# Minibinder replacements against a DUF6093 family protein

The target was a DUF6093 family protein from *Propionibacterium freudenreichii*.

Target sequence: MAAMTPEMLHKARAAFESTLTDTVTITRPTGTHLDANKTRVTDWTPVWTGAGLVQQSSWQTAVIDKAGLAKIVTTHIAKLPVSADVKPGDRITVTDSLDPANQHTWQVGADHSQGWAVLRRMQVDPV

Starting binder: SRYREIFEFIKDGLKQFVELAEKISPEGRKRLRKKIKAFLEMLRDNGFFPGFTDEEIEKFPSAKSKEDFEKYYDIFVKKAQEYFDRKEKQ

Folding the sequences together gives this model.
Amino acid sequence: MAAMTPEMLHKARAAFESTLTDTVTITRPTGTHLDANKTRVTDWTPVWTGAGLVQQSSWQTAVIDKAGLAKIVTTHIAKLPVSADVKPGDRITVTDSLDPANQHTWQVGADHSQGWAVLRRMQVDPV
Amino acid sequence: SRYREIFEFIKDGLKQFVELAEKISPEGRKRLRKKIKAFLEMLRDNGFFPGFTDEEIEKFPSAKSKEDFEKYYDIFVKKAQEYFDRKEKQ
């Protein structure tokens, strides 16, 4: 098995950042409060801002509906630097993108990242 | 396995550029061309894909149509696959 040196890994990660064309902010649920209408709302705390990219994934995900039928759905993947502070349950807001259709808020789901990989891959859904 | 991850990363980056080229404005395309060129130069200069010539690095960002982007994607992915297949056998 071929091994990547730490130097090569650092260079690969730098190359990765050159492909990330969106600007994103990651927020984390840290609590709740009641609004003026006594509705409980989530406190979303910013935890990270930097380069990223949200794209429609070529991955297809099967889901089971209430009738027990498997459905194939197309998902979105957020790609982030390995240094990004992101975890399931967070939200990603795209504030600048080459694709304006991506400029909204995305709910972070499953983490598809591999260990020592050159990028973070997070499954996301539109909010 | 690390070479396979680098290859997949390169392939994902090139695919990303093709998909963006279909969706973005003329202003976005100027930014995209700069990103494509910077990515290819960084790969070559950092030794991940040293077989690229200056001419090849200019071809992908010079694409003017969806078909051109797809053609250059296929060419570059094939070249990257051949390179990393050799590295894994070493």
């Amino acid at each position: 098995m071929a091994a990547m040196t730490p130097e090569m890994l650092h260079k690969a990660r730098a190359a990765f950042e050159s492909t990330l064309t969106d600007t994103v902010t990651i927020t984390r649920p840290t609590g709740t409060h009641l609004d003026a209408n006594k509705t409980r709302v989530t406190d979303w705390t910013p935890v990270w801002t930097g380069a990223g990219l949200v794209q429609q994934s070529s991955w297809q995900t099967a889901v089971i509906d209430k009738a027990g039928l498997a459905k194939i759905v197309t998902t979105h993947i957020a790609k982030l630097p390995v240094s990004a502070d992101v975890k399931p349950g967070d939200r990603i807001t795209v504030t600048d993108s080459l694709d304006p259709a991506n400029q909204h808020t995305w709910q972070v789901g499953a983490d598809h990242s591999q260990g020592w990989a050159v990028l973070r891959r997070m499954q996301v859904d539109p909010v | 396995s690390r070479y396979r991850e680098i290859f997949e990363f390169i392939k994902d980056g090139l695919k990303q550029f093709v998909e963006l080229a279909e969706k973005i404005s003329p202003e976005g395309r100027k930014r995209l061309r700069k990103k494509i060129k910077a990515f290819l130069e960084m790969l070559r200069d950092n030794g991940f894909f040293p077989g690229f010539t200056d001419e090849e690095i200019e071809k992908f960002p010079s694409a003017k149509s969806k078909e051109d982007f797809e053609k250059y994607y296929d060419i570059f992915v094939k070249k990257a696959q051949e390179y990393f297949d050799r590295k894994e056998k070493q």

All structures and binding outcomes here were predicted from modeled target–binder complexes, not measured.

## Arginine 2 to glutamate, glycine 28 to alanine

The starting binder could not be placed reliably, so Arg2 and Gly28 had no assignable contacts. This candidate ranked better and became the parent. Glu2 lay against target Ala3 and Met4, hydrogen-bonding to the Met4 backbone, while Ala28 grazed target Leu98. That bond may have helped, as may alanine's greater helix preference.

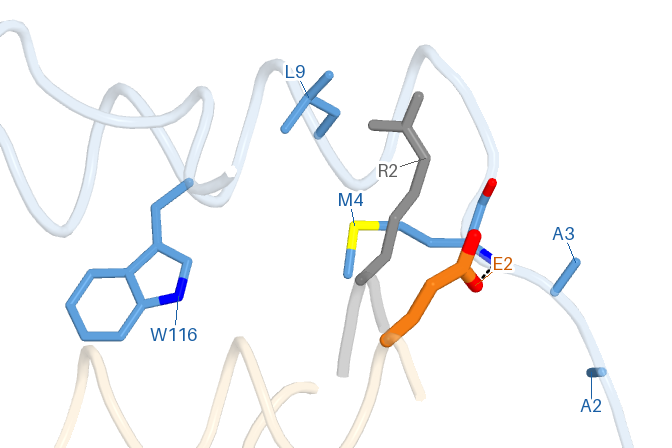
Binder arginine 2 to glutamate near target Ala3 and Met4, with the old side chain gray, the new one orange and target residues blue. Here and below, any dashes link polar atoms that lie close in one sampled model; only those that persist from model to model count as bonds in the text.

## Glutamate 5 to glutamine, isoleucine 6 to leucine, glutamate 19 to aspartate

In the binder's first helix, Glu5 brushed target Trp116, Ile6 contacted target Met4 and Phe16, and Glu19 grazed target Gln55. Computed binding went up, making this the parent. Gln5 and Leu6 both packed against Trp116, while Asp19 remained marginal. Better coverage of the tryptophan ring was a plausible cause.

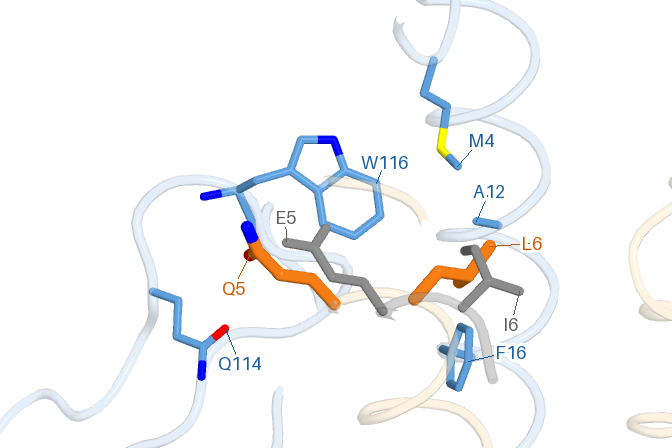
Isoleucine 6 to leucine and glutamate 5 to glutamine, with target Met4, Phe16 and Trp116.

## Tyrosine 3 to leucine, glycine 13 to lysine, asparagine 46 to aspartate

Tyr3 rested on target Met4 and Met8, Gly13 had no lasting partner, and Asn46 met target Lys11. The calculation strongly disfavored the candidate, and the parent stayed. With no reliable placement, contacts could not explain why.

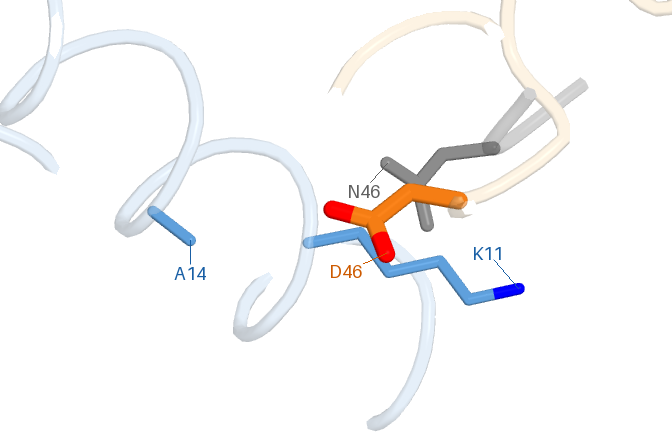
Asparagine 46 to aspartate, with target Lys11 and Ala14.

## Glutamate 2 to alanine, glutamine 16 to methionine, phenylalanine 39 to leucine

Glu2 bonded to the target's Met4 backbone. Gln16 hydrogen-bonded to target Thr19, Gln55 and Lys79, and Phe39, in the second helix, covered target Ala15, Phe16 and Thr19. A large predicted loss followed, so the replacements were dropped. The binding geometry became uncertain, perhaps because polar anchors and aromatic packing were removed together.

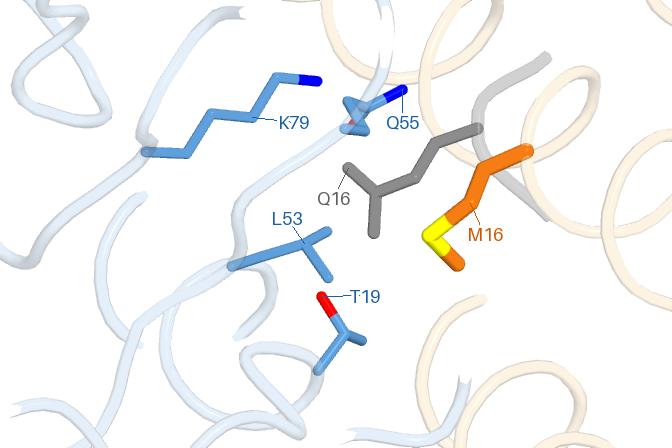
Glutamine 16 to methionine, with target Thr19, Leu53, Gln55 and Lys79.

## Glutamate 2 to aspartate, leucine 6 to valine, phenylalanine 17 to leucine

Glu2 and Leu6 both touched target Met4 and Trp116, Leu6 also reached target Phe16, and Phe17 lay on target Thr19. The candidate ranked worse and was set aside. Asp2 kept the backbone bond, but Val6 lost Phe16 and Leu17 only skimmed Thr19. The smaller side chains probably fitted more loosely.

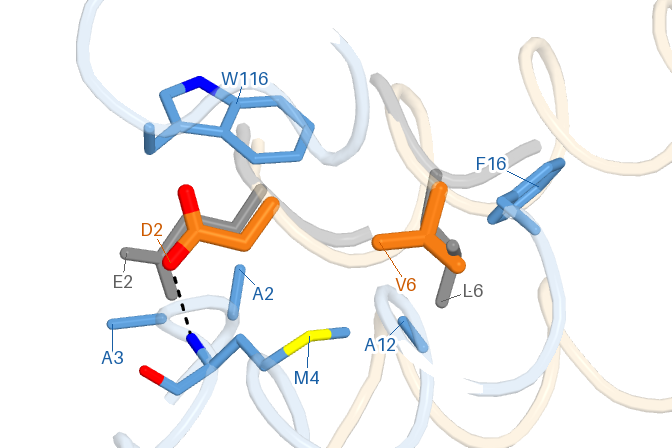
Leucine 6 to valine and glutamate 2 to aspartate, with target Met4, Phe16 and Trp116.

## Alanine 38 to threonine, tyrosine 73 to arginine

Neither Ala38, in the second helix, nor Tyr73, in the fourth, consistently met the target. The predicted effect was positive, and both were carried forward. Thr38 just reached target Ser18 and Arg73 stayed off the interface, leaving the gain largely unexplained.

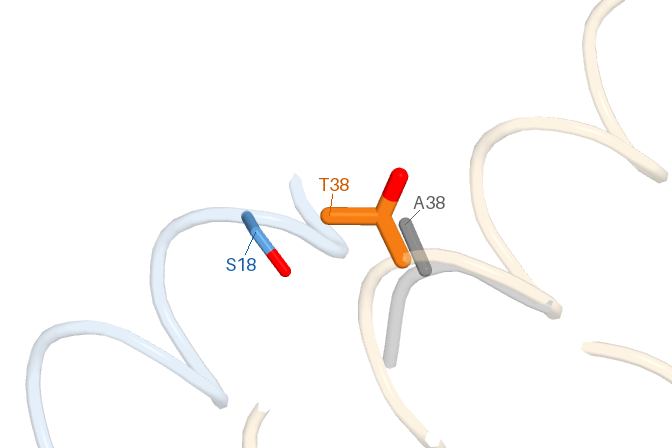
Alanine 38 to threonine, with target Ser18.

## Glutamate 2 to phenylalanine, phenylalanine 9 to histidine, phenylalanine 17 to tryptophan

Glu2 bonded to target Met4, Phe9 spanned target Phe16, Trp116, Ala117, Val118 and Arg121, and Phe17 met target Thr19. Computed binding went down, and the parent was retained. His9 hydrogen-bonded to Arg121 and Trp17 kept Thr19, but binder Leu6 and His9 both lacked the earlier Trp116 contact. Phe2 could not make glutamate's backbone bond, which may have contributed.

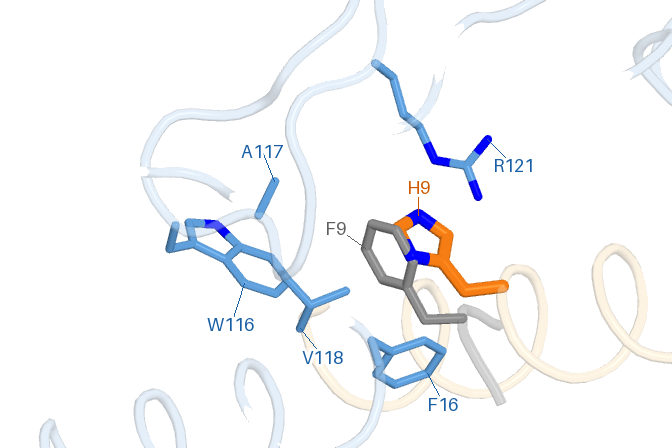
Phenylalanine 9 to histidine, with target Phe16, Trp116 and Arg121.

## Serine 1 to isoleucine, leucine 6 to lysine, phenylalanine 9 to serine

Ser1 grazed target Met1, while Leu6 and Phe9 shared target Phe16 and Trp116. This candidate ranked far worse and was discarded. No dependable arrangement emerged; charged and polar groups presumably suited that aromatic patch poorly.

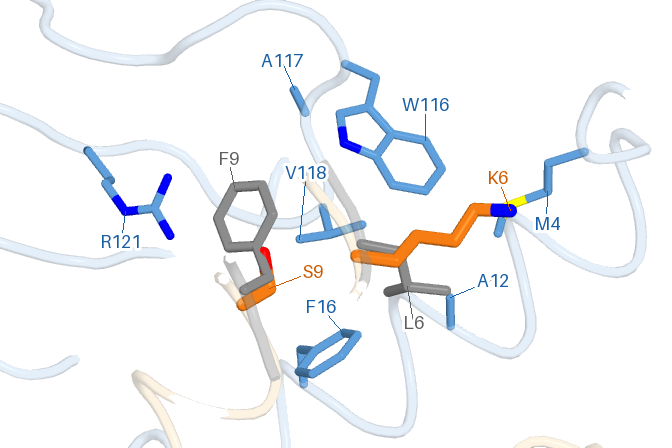
Phenylalanine 9 to serine and leucine 6 to lysine, with target Phe16 and Trp116.

## Phenylalanine 9 to alanine, phenylalanine 48 to leucine, glutamate 88 to aspartate

Phe9 covered the patch around target Phe16, loop residue Phe48 contacted target Met8, Lys11 and Ala12, and Glu88 touched target Met1. The calculation favored this candidate, which became the parent. Ala9 kept only Phe16, Leu48 only Ala12, and Asp88 nothing steady. Binder Tyr3 left target Met4 and Met8, while binder Gln16 gained a hydrogen bond to target Thr19. Less bulk may have let the helices settle differently.

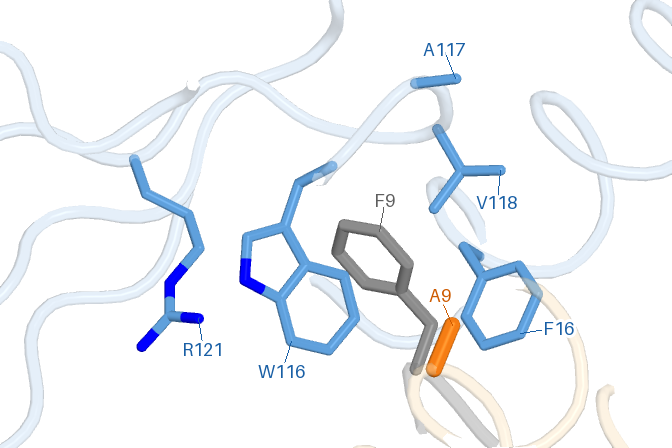
Phenylalanine 9 to alanine, with target Phe16, Trp116 and Val118.

## Isoleucine 24 to valine, asparagine 46 to phenylalanine, leucine 48 to arginine

Ile24, in a loop, touched target Leu98 and Asp99; Asn46 met target Lys11, and Leu48 target Ala12. The predicted effect was strongly negative, so the parent remained. Phe46 spread across Met8, Lys11 and Ala12, but Val24 lost Asp99 and Arg48 disengaged. Arginine's charge probably suited the nonpolar spot near Lys11 poorly.

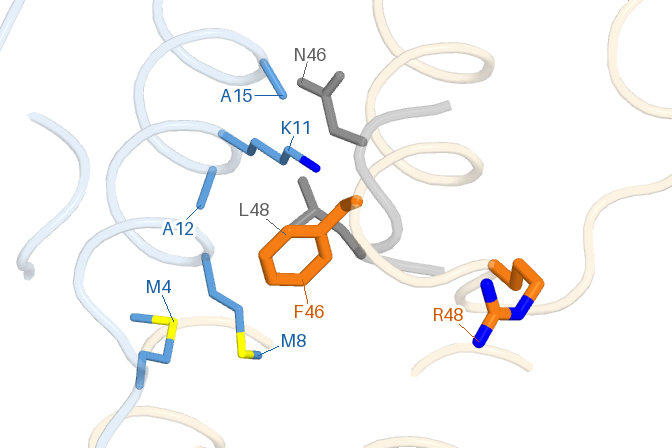
Asparagine 46 to phenylalanine and leucine 48 to arginine, with target Met8, Lys11 and Ala12.

## Lysine 35 to glutamate, leucine 43 to alanine

In the second helix, Lys35 leaned on target Thr21 and Leu43 brushed target Ala15. Computed binding fell sharply, and neither replacement was kept. The model could not position the binder reliably. Reversing a charge near target Asp96, or weakening the binder's own packing, might have been responsible.

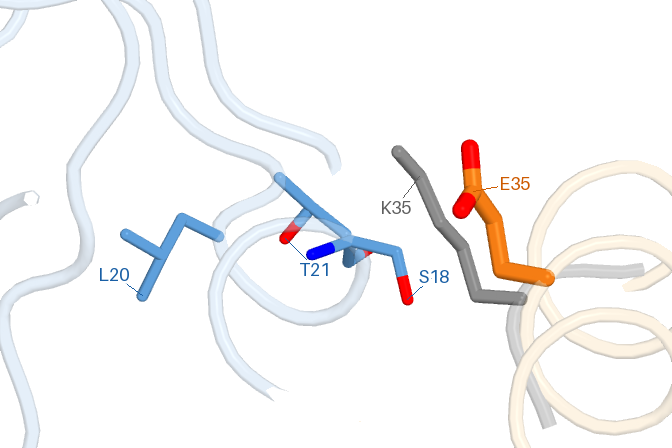
Lysine 35 to glutamate, with target Ser18, Leu20 and Thr21.

## Arginine 31 to alanine, phenylalanine 39 to isoleucine, leucine 43 to glutamine

Arg31 formed a salt bridge with target Asp96 and touched target Leu98. Phe39 covered target Ala15, Phe16 and Thr19, with Leu43 skimming Ala15. The candidate was rejected after a large predicted loss. Ala31 and Gln43 disengaged, Ile39 made only glancing contact, and binder Leu6 and Ile10 lost target Phe16. The hydrophobic center had apparently loosened.

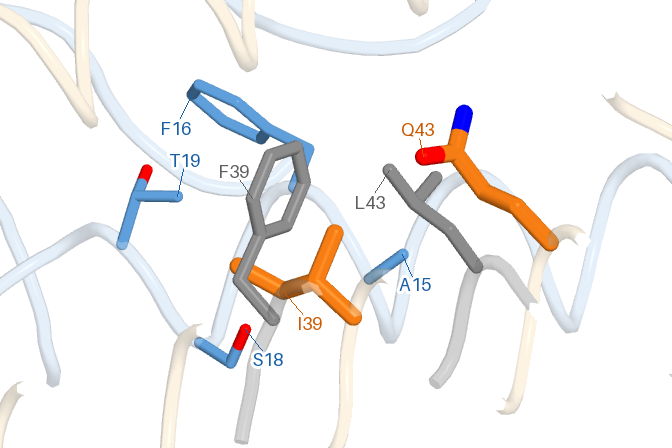
Phenylalanine 39 to isoleucine and leucine 43 to glutamine, with target Ala15, Phe16 and Thr19.

## Serine 1 to glutamate, glutamine 16 to methionine, leucine 20 to isoleucine

Ser1 touched target Met1, Gln16 hydrogen-bonded to target Thr19 and Lys79, and Leu20 grazed target Thr21 and Asp99. The result ranked far below the parent, which stood. Glu1 lost contact and Ile20 reached target Leu53 and Leu98. Met16 filled glutamine's site without its hydrogen bonds, a likely cost.

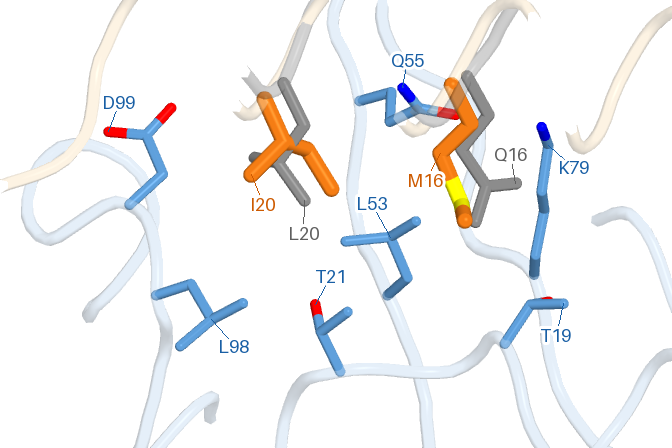
Glutamine 16 to methionine and leucine 20 to isoleucine, with target Thr19, Leu53, Lys79 and Leu98.

## Glutamate 2 to aspartate, tyrosine 3 to leucine, leucine 20 to phenylalanine

Glu2 bonded to target Met4, Tyr3 skimmed target Ala2, and Leu20 brushed target Thr21 and Asp99. The calculation disfavored the candidate, leaving the parent unchanged. Asp2 kept the bond, Leu3 stayed peripheral, and Phe20 packed against target Leu53, Leu98 and Asp99. Binder Gln16 lost a hydrogen bond to target Thr19, possibly displaced by the new ring.

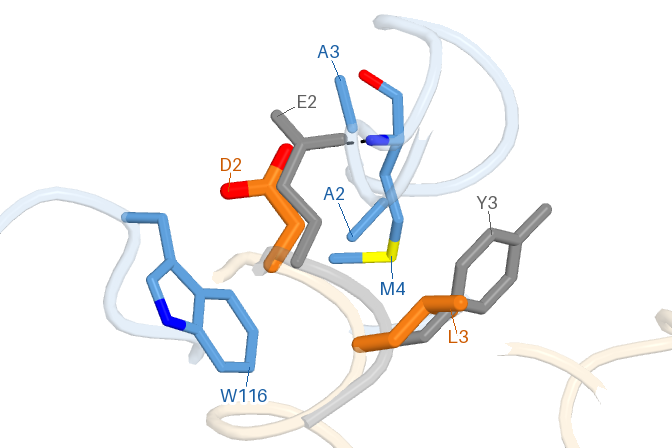
Glutamate 2 to aspartate and tyrosine 3 to leucine, with target Ala2, Ala3 and Met4.

## Tyrosine 3 to leucine, methionine 42 to leucine, phenylalanine 52 to leucine

Tyr3 grazed target Ala2, Met42 lay on target Ala14 and Ala15, and loop residue Phe52 had no steady target partner. A predicted gain made this the parent. Leu3 brushed target Met1, Leu42 kept Ala15, and Leu52 remained off the interface. These contacts offered no clear explanation.

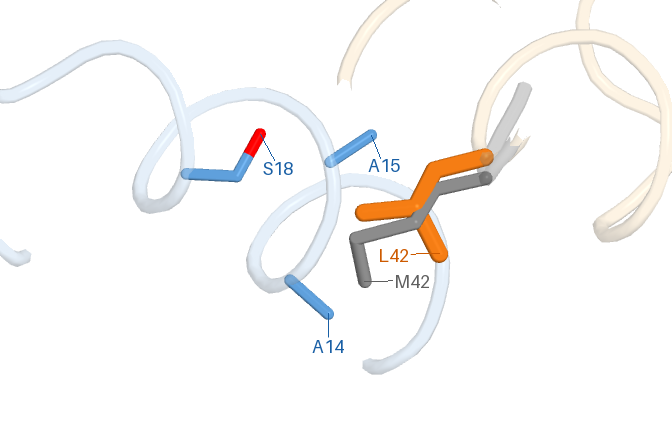
Methionine 42 to leucine, with target Ala14, Ala15 and Ser18.

## Glycine 13 to lysine, glutamine 16 to glutamate, asparagine 46 to aspartate

Gly13 lacked a stable contact, Gln16 bonded to target Lys79 and the Thr19 backbone, and Asn46 to the target's Lys11 backbone. Computed binding went down, so the parent was kept. Lys13 reached target Phe16 and Thr19, and Glu16 formed a salt bridge with Lys79. However, both backbone bonds disappeared, probably because carboxylates cannot donate hydrogen bonds as amides do. Binder Ala9 and Asp12 also lost target Trp116.

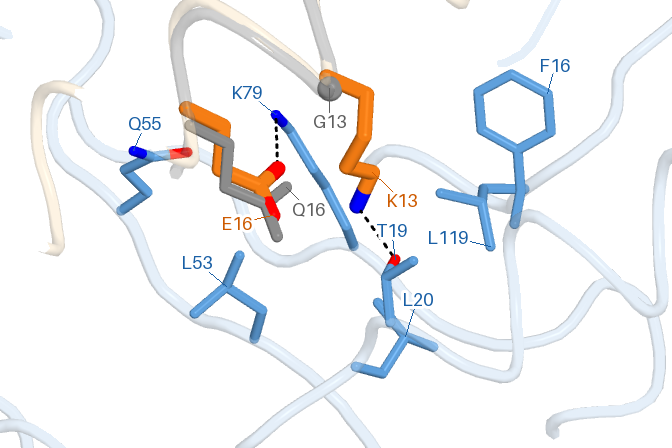
Glutamine 16 to glutamate and glycine 13 to lysine, with target Phe16, Thr19 and Lys79.

## The final design and what the predictions favor

The best design came from the candidate with leucines at 3, 42 and 52. It ranked far better than the start, with a confidently modeled interface.

Final binder: SELRQLFEAIKDGLKQFVDLAEKISPEARKRLRKKIKTFLELLRDNGLFPGLTDEEIEKFPSAKSKEDFEKYRDIFVKKAQEYFDRKDKQ

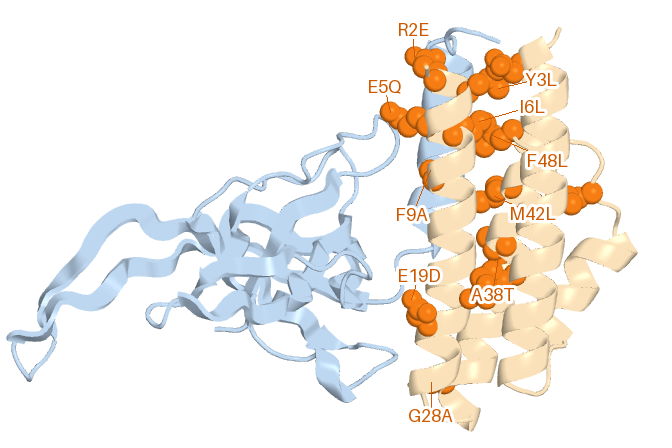
The final complex, with the target pale blue, the binder pale orange and side chains differing from the start as orange spheres.

Because replacements came in groups, individual preferences remained inferences. The predictions favored a nonpolar center: binder Leu6, Ala9, Ile10 and Phe39 around target Phe16, with binder Leu42 and Leu48 on target Ala15 and Ala12. Binder Ile24, Ala28, Arg31 and Leu32 surrounded target Leu98, while binder Phe17 and Lys35 met target Thr19 and Thr21.

They also favored hydrogen bonds to the target backbone, from Glu2 to Met4, Gln5 to Gly115 and Ala117, Gln16 to Thr19, and Asn46 to Lys11. Binder Asp12 paired with target Lys79.

Disfavored candidates included those with non-amide residues at binder positions 16 or 46, polar residues at 6, 9 or 48, smaller ones at 39 or 43, or glutamate at 35. Extra contacts alone did not ensure a predicted gain.